# Side-chain preferences of a nanobody modelled against a DUF4019 domain

A phenylalanine on the last strand of the target, a DUF4019 domain-containing protein from Gammaproteobacteria, was the most distinctive residue of the site. It lay between a helical stretch rich in isoleucine and lysine and a short proline-containing loop.

Target sequence: MKKLILILSLCISSVAWANPMSGSSAAQEWLNIIDAGQYGESWQKAGSFFKSQLSQNKWESILKGIRIPLGKVTSRAELSAKKYSTLPGVPDGKYLVIQFKTEFQNKKSSTETLTLSKNSGQWLPVGYFIN

Starting nanobody (VHH) sequence: QVQLVESGGGVVQAGGSLRLSCAASGSTFSRNIMAWYRQAPGNVRRLVAAISSSGDSTNYEDSVRGRFTISRDNAENTVSLQMNSLKPEDTAIYYCNVVILNGAGIFVGDSWGQGTQVTVSS

Predicted starting complex, target first:
Amino acid sequence: MKKLILILSLCISSVAWANPMSGSSAAQEWLNIIDAGQYGESWQKAGSFFKSQLSQNKWESILKGIRIPLGKVTSRAELSAKKYSTLPGVPDGKYLVIQFKTEFQNKKSSTETLTLSKNSGQWLPVGYFIN
Amino acid sequence: QVQLVESGGGVVQAGGSLRLSCAASGSTFSRNIMAWYRQAPGNVRRLVAAISSSGDSTNYEDSVRGRFTISRDNAENTVSLQMNSLKPEDTAIYYCNVVILNGAGIFVGDSWGQGTQVTVSS
């Protein structure tokens, strides 16, 4: 018989991590980190494949080059969310590719592509690009 | 597989100009980020400038902003660095770099050239 304290602890620790964020929710949370200019944290929160391909310092340099000239996000809307088991040049697994229609202060028409992988058991970012 | 070959390095007097060029071969020109890095003696390799596939986004190290211009020619598969108002502290080996993404925005390639020496004499 579990005590009330154990039930509360189980809800805080296990349910919080075991209650999977949807791919769209995980994407928005990660994009909020980037929108805040926290480029190093965005790398720390990314999936293992992403980290194996790109160092934190290089990622920060890339994001600074892409995001700073664009200015702040003024709107963002999900265009599509598509699941894949295979993608070119990466291991087979569970992928979610989400595209956003995004407006920035200095660019009124952009598409953000964010890819998450569930290979670790949770949706974690493994790819990001702005057109 | 992407191969990068730099050219245009040399010796130049302070205040002078050089134009570096980097020719890419292989599968570079779908979705990528091209960049110039430099490494001075006894220092780590550092970003100088980067340019997106379309050329719409550029980024510069603060010490070169206004003096250096990165550009790319996707028809010729080249990236260039126009370096004006050169200073002795610009002396370094300059490396071309490309980071390749697949259609889902996942980084799948990171390639470097052999480097080209730039020496700025006072």

All structures and outcomes described here were computational predictions, not experimental measurements. Residues are numbered sequentially along each chain, without an antibody numbering scheme. Each mutant was compared with the template, the best design up to that point.

In the starting model, binder Arg31 and Leu101 both rested on that phenylalanine, target Phe129. The binder's CDR3 formed hydrogen bonds to the target's strands and loop, and its Asn97 and Asp110 engaged target Lys58.

## The CDRs against the helix and strands

The double substitution Gly105Trp/Phe107Trp was expected to hurt greatly, and the starting design remained the template. Binder Gly105 had formed a main-chain hydrogen bond with target Tyr128, while binder Phe107 had sat among target Phe50, Leu54, Trp59 and Ile62. The mutant could not be placed reliably on the target. Two indole rings may have been too bulky for this closely fitted stretch of CDR3, although their effects were not separated.

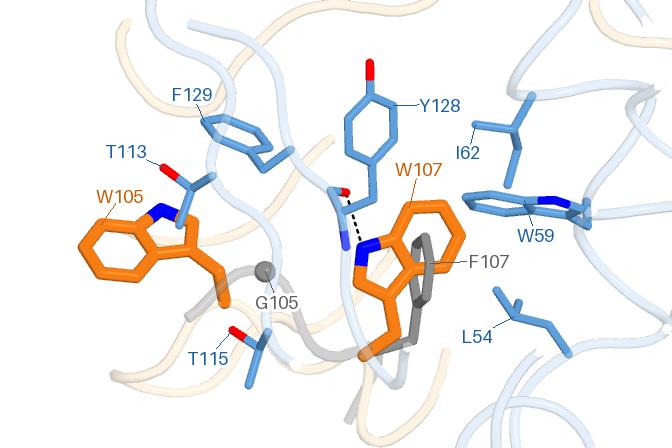
Gly105Trp/Phe107Trp near target Leu54, Trp59, Ile62, Tyr128 and Phe129, with old side chains in gray, new ones in orange and target residues in blue. These views use one predicted model apiece and draw its polar contacts as dashes; a bond that most other predictions lack is treated as absent in the text.

Ile33Tyr/Asn59His was expected to help, and this mutant became the template. In CDR1, Ile33 had packed only against target Ile62, whereas the tyrosine also reached target Ile66 and Phe129 and hydrogen-bonded to the backbone of Ile130. In CDR2, Asn59 had rested on target Gly65. The histidine covered target Lys64, Gly65, Ile68 and Pro69 and bonded to the Lys64 backbone. Binder Asp56 also gained a salt bridge to target Lys107, while CDR3 lost some packing. Both rings plausibly helped by combining broader coverage with a polar bond, but this mutant could not divide the credit.

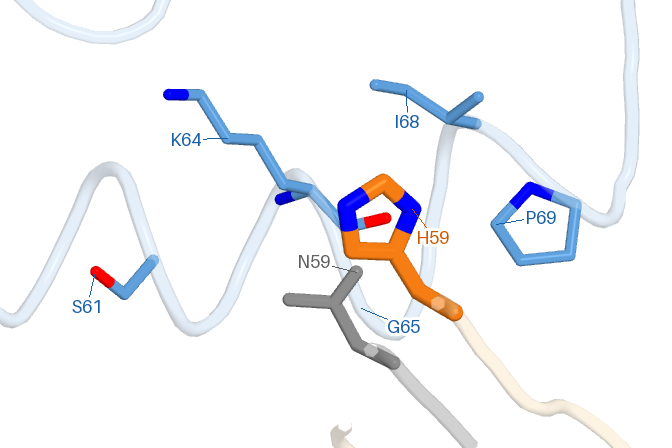
Asn59His beside target Lys64, Gly65, Ile68 and Pro69.

Arg31Trp, in CDR1, was expected to hurt and was not retained. The tryptophan kept the arginine's contact with target Phe129 and added one with target Thr113, so lost packing did not explain the result. The flexible, charged arginine may simply have suited this part of the sheet better than a rigid ring.

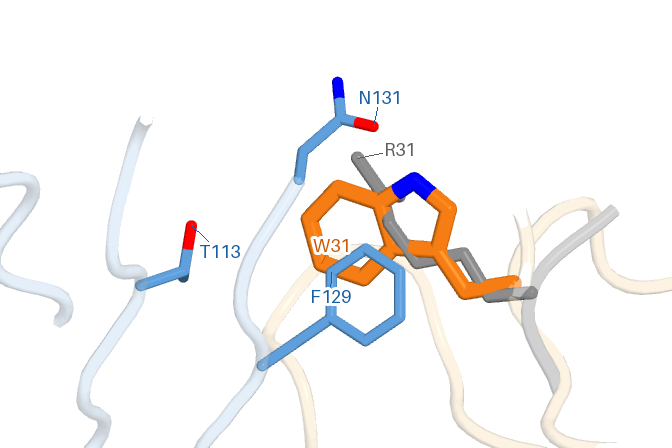
Arg31Trp with target Thr113, Phe129 and Asn131.

With Asn97Thr/Val99Gly, predicted binding was hurt severely, leaving the template unchanged. These CDR3 residues had supplied a hydrogen bond to target Lys58 and packing against target Ile62, respectively. No dependable arrangement of the complex was obtained. Threonine may have been too short to reach the lysine, and glycine may have loosened the loop, but neither was tested alone.

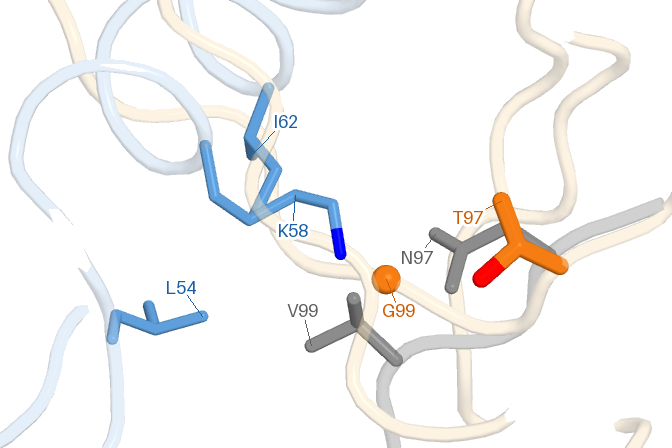
Asn97Thr/Val99Gly, superimposed on the earlier design's pose, with target Leu54, Lys58 and Ile62.

Tyr33Phe was expected to hurt greatly, so the tyrosine stayed. The phenylalanine still lay on the target helix, against Ile62, Gly65 and Ile66, but it lost both the bond to target Ile130 and the contact with Phe129. The salt bridge from binder Asp56 also disappeared. Because only a hydroxyl had been removed, that group probably held the ring against the target's last strand.

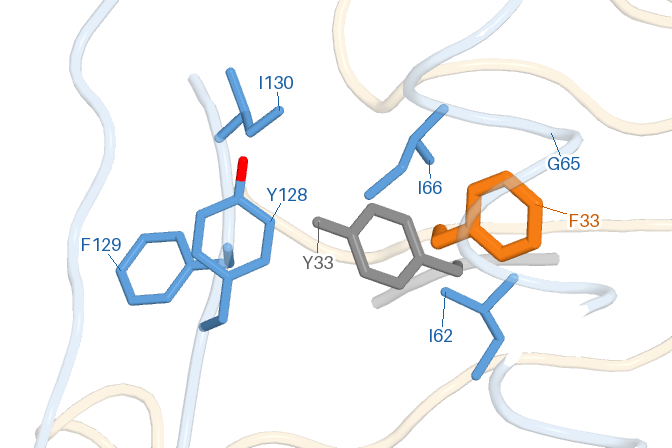
Tyr33Phe among target Ile62, Gly65, Ile66, Phe129 and Ile130.

The pair Tyr33Phe/Ala104Leu was also expected to hurt badly and was discarded. Phe33 again lacked the tyrosine's contacts with the strand. In CDR3, Leu104 preserved the alanine's packing on target Leu87 and its backbone bond to target Thr115, and added contact with target Val97. That extra nonpolar surface did not rescue the design. Since Tyr33Phe alone was already very damaging, the leucine's own effect remained uncertain.

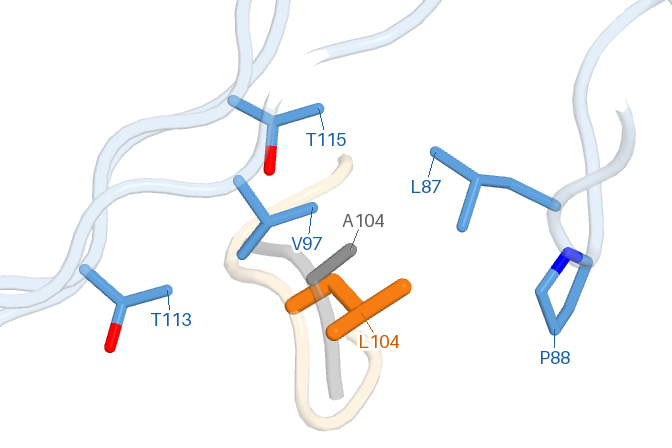
Ala104Leu near target Leu87, Val97 and Thr115.

## CDR2 and the edge of the site

Ser57Ile was expected to help and was carried into the template. The binder's serine had only grazed target Leu70, whereas the isoleucine packed against both Pro69 and Leu70 at the end of the target helix. A branched hydrocarbon probably covered this nonpolar patch better than a small hydroxyl-bearing side chain, outweighing the loss of packing between binder Ser53 and target Phe129.

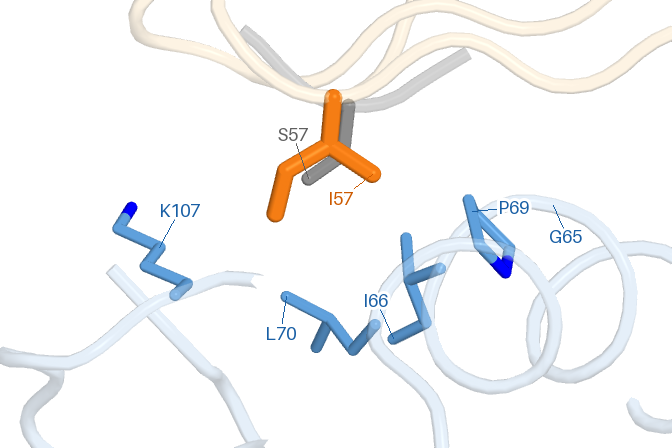
Ser57Ile beside target Pro69, Leu70 and Lys107.

Ser54Asn was expected to make little difference, and the template kept its serine. That residue had no persistent contact with the target, and the asparagine merely brushed target Lys107. Exchanging small polar groups at the rim apparently changed too little to matter.

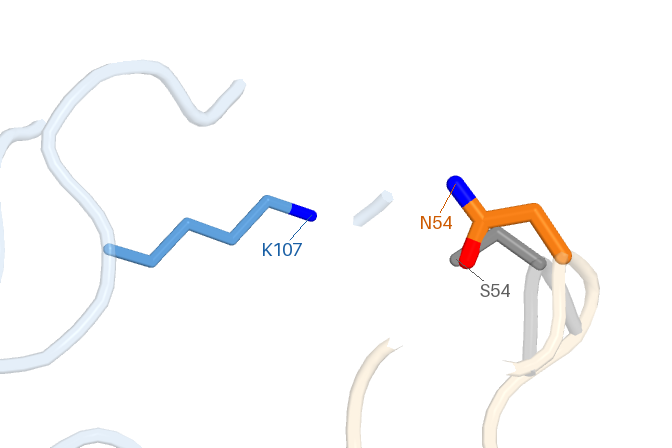
Ser54Asn near target Lys107.

For Ser53Gly/Phe107Tyr, the prediction was that binding would be hurt greatly, and neither substitution was kept. The glycine gave up the serine's faint contact with target Phe129. Binder Phe107 had packed against target Leu54 and Ile62. The tyrosine instead met target Phe50, Leu54, Trp59 and Tyr128 and hydrogen-bonded to the Tyr128 backbone. Meanwhile, binder Gly105 lost its own bond to Tyr128, and binder Tyr33 left Phe129. The new hydroxyl may have displaced CDR3 from the strand, although the glycine could also have contributed.

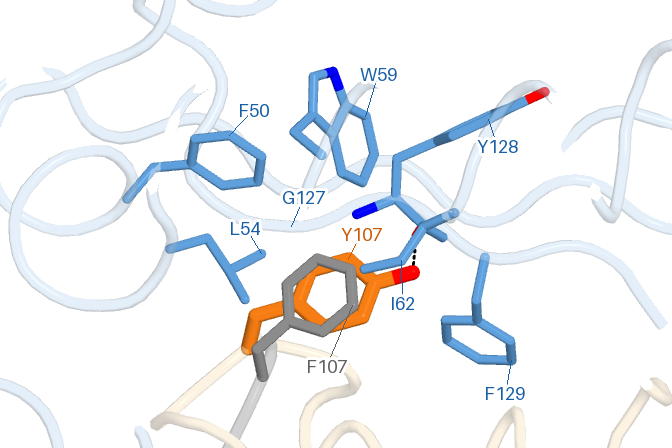
Phe107Tyr among target Phe50, Leu54, Trp59, Ile62 and Tyr128.

## The loops around target Phe129

Tyr33Ile, a return to the starting residue, was expected to hurt and was not adopted. The isoleucine made only marginal contact with target Ile62 and Ile66 and lost the tyrosine's links to Phe129 and Ile130. It was presumably too short to span helix and strand. This indicated that the tyrosine had contributed to the earlier gain from Ile33Tyr/Asn59His.

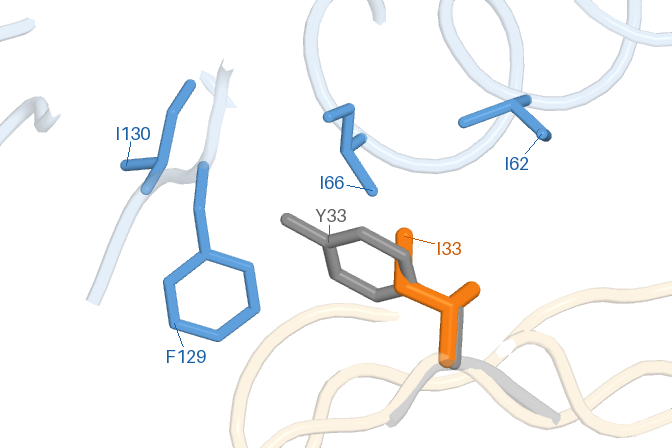
Tyr33Ile with target Ile62, Ile66, Phe129 and Ile130.

Arg31Thr was expected to hurt severely, and the arginine was retained. Unlike the arginine, which lay against target Phe129, the threonine held no lasting contact with the target. Nearby binder Tyr33 also lost its Phe129 packing and its bond to target Ile130. The long side chain may therefore have helped to seat CDR1, although the tryptophan mutant had shown that reach alone was insufficient.

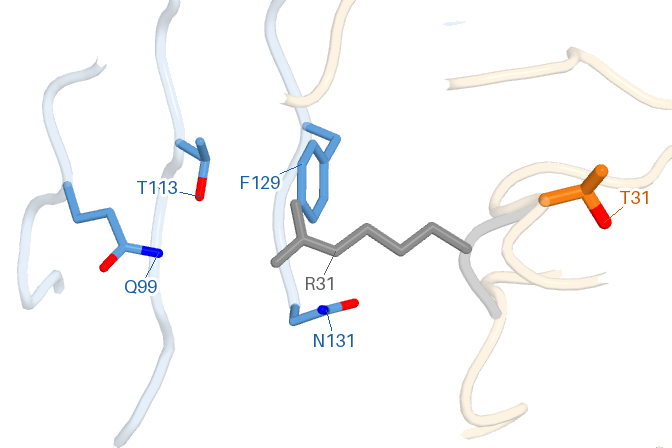
Arg31Thr near target Gln99, Thr113, Phe129 and Asn131.

In CDR3, Asn102Gly was expected to hurt, so the template stood. The asparagine had hydrogen-bonded to the backbone of target Pro88, whereas the glycine only skimmed target Pro88 and Val90. Binder Gly103 formed a replacement bond to Pro88, but Gly105 lost its bond to target Tyr128, and Arg31 and Tyr33 both came off target Phe129. The added flexibility may have let the loop settle differently at the expense of the strand contacts.

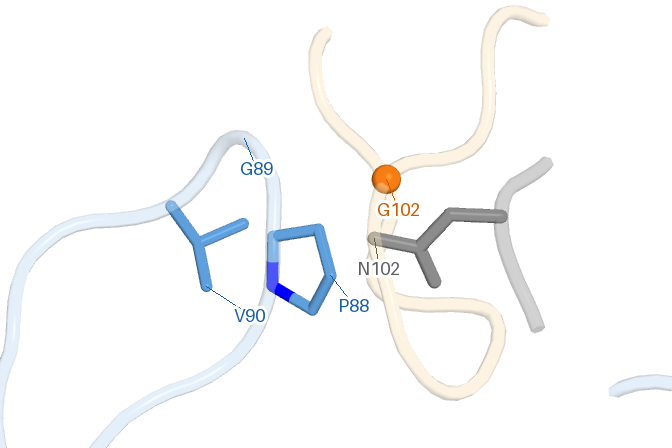
Asn102Gly beside target Pro88, Gly89 and Val90.

Gly105Asp was expected to hurt greatly and was set aside. The aspartate packed against target Thr113 and Phe129, but the glycine's main-chain bond to target Tyr128 was gone. A side chain here probably kept the two backbones apart, and the carboxylate had no evident positive partner. Crowding would also fit the earlier mutant that carried tryptophan at this position.

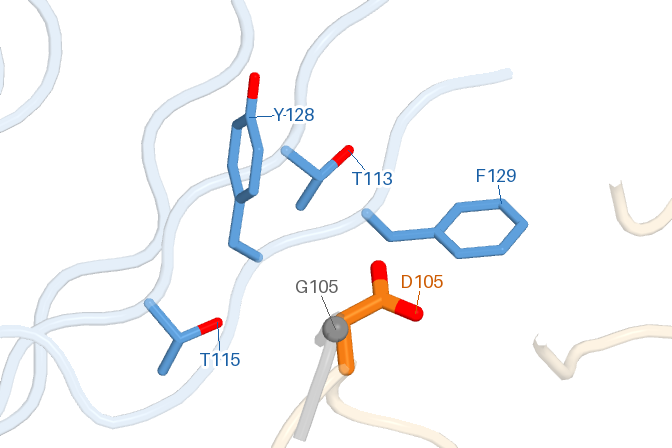
Gly105Asp with target Thr113, Thr115, Tyr128 and Phe129.

Ser53Arg, in CDR2, was expected to hurt heavily, and the serine remained. Where the serine had scarcely reached target Phe129, the arginine packed on it and hydrogen-bonded to target Asn131. However, binder Arg31 lost Phe129, binder Tyr33 lost target Ile62, and binder Gly105 lost its bond to target Tyr128. The new arginine appeared to compete for space with residues that already served the interface.

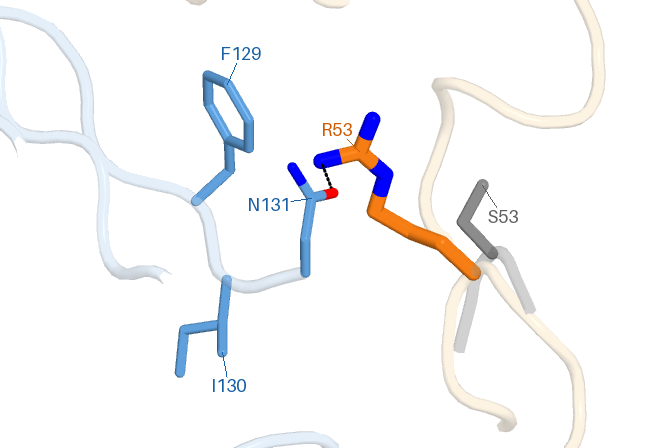
Ser53Arg near target Phe129, Ile130 and Asn131.

No appreciable change was expected from Gly103Asn, which was not carried forward. Glycine and asparagine alike made only glancing contact with target Thr113. This CDR3 position seemed to have room for a side chain but offered it no useful partner.

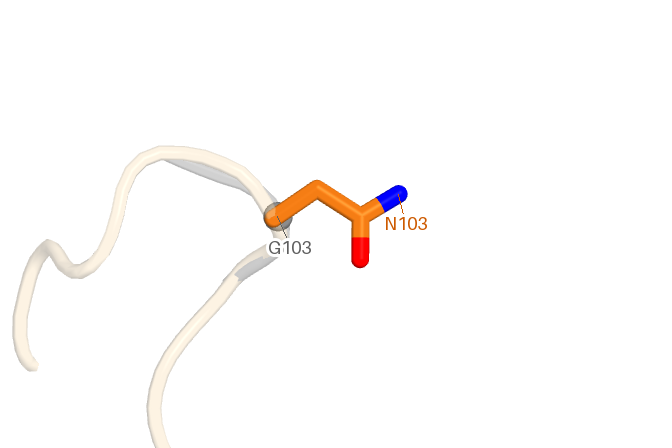
Gly103Asn, with no target residue close enough to be drawn.

Tyr33His was expected to hurt greatly, and the template was again unchanged. Of the tyrosine's contacts, the histidine kept only that with target Ile66, and binder Arg31 also slipped off target Phe129. Although it could form hydrogen bonds, the smaller ring probably could not reach the backbone of target Ile130, and its polarity was a poor match for the helix isoleucines.

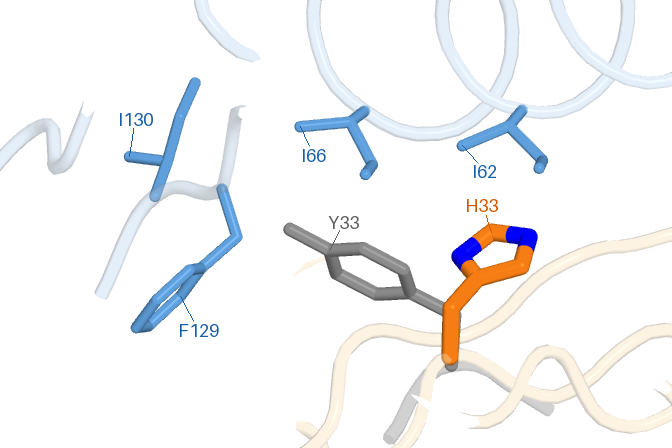
Tyr33His with target Ile62, Ile66, Phe129 and Ile130.

Leu101Phe, in CDR3, was expected to help, and the mutant became the new template. Both leucine and phenylalanine packed against target Phe129, so the contacts alone did not explain the gain. A broader, more rigid aromatic surface may have fitted the target ring more closely without disturbing its other partners.

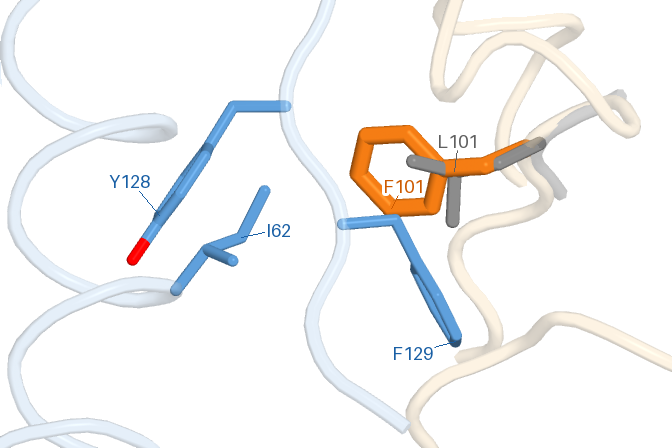
Leu101Phe beside target Ile62, Tyr128 and Phe129.

Tyr33Met was expected to hurt and was not retained. The methionine preserved packing against target Ile62 and Ile66 but lost the Phe129 contact and the bond to Ile130. Added packing by binder Phe101 and Ile106 did not compensate. As with the other replacements for this tyrosine, contact with the helix alone appeared insufficient.

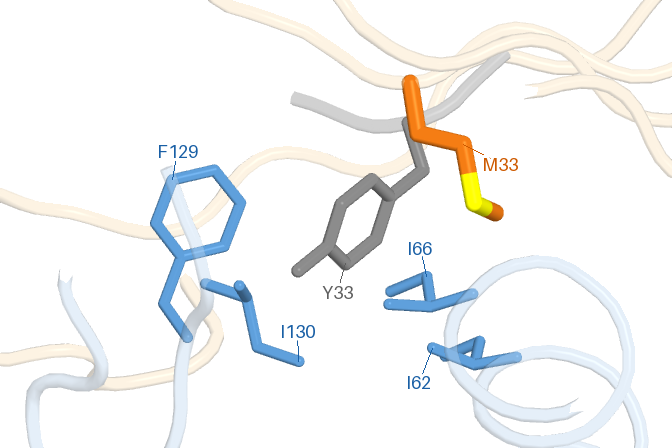
Tyr33Met with target Ile62, Ile66, Phe129 and Ile130.

## The resulting interface

The best design carried Ile33Tyr/Ser57Ile/Asn59His/Leu101Phe. It was predicted to bind far better than the starting nanobody, and its interface was modelled with confidence.

Final nanobody sequence: QVQLVESGGGVVQAGGSLRLSCAASGSTFSRNYMAWYRQAPGNVRRLVAAISSSGDITHYEDSVRGRFTISRDNAENTVSLQMNSLKPEDTAIYYCNVVIFNGAGIFVGDSWGQGTQVTVSS

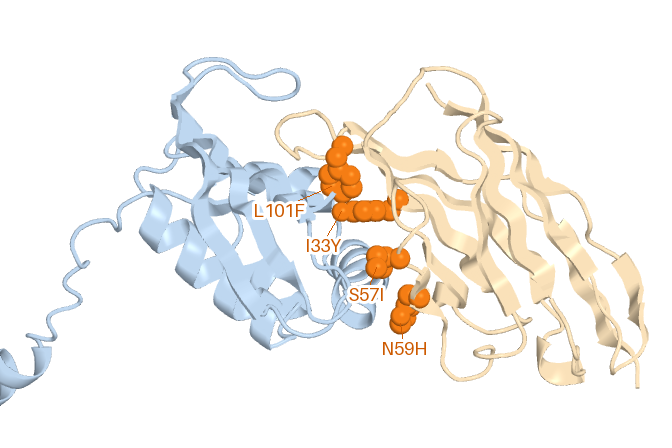
The whole final complex, with the target in pale blue, the binder in pale orange and side chains that differ from the start as orange spheres.

The predictions favored a binder that surrounded target Phe129 while bonding to the backbone on either side of it. Tyrosine at binder position 33 joined the helix isoleucines to Phe129 and the Ile130 backbone, and phenylalanine, histidine, isoleucine and methionine all fell short. Arginine at binder position 31 and phenylalanine at 101 completed the packing around the target ring, while glycine at 105 allowed the main-chain bond to target Tyr128.

At the end of the target helix, the models favored a branched nonpolar residue at binder position 57 against Pro69 and Leu70. Binder His59 covered the adjoining surface, although it was never tested alone. In CDR3, Asn102 was preferred to glycine for holding the backbone of target Pro88. Binder Asn97, Val99 and Phe107 were changed only in damaging pairs, so keeping them was the cautious choice, along with the salt bridges from binder Asp110 and Asp56 to target Lys58 and Lys107.

The predictions disfavored a bulky or charged side chain at binder position 105, arginine at 53, and either tryptophan or threonine at 31. Asparagine at 54 or 103 was tolerated without benefit. New contacts were generally not expected to help when they cost the binder its hold on the target strand from Tyr128 to Ile130.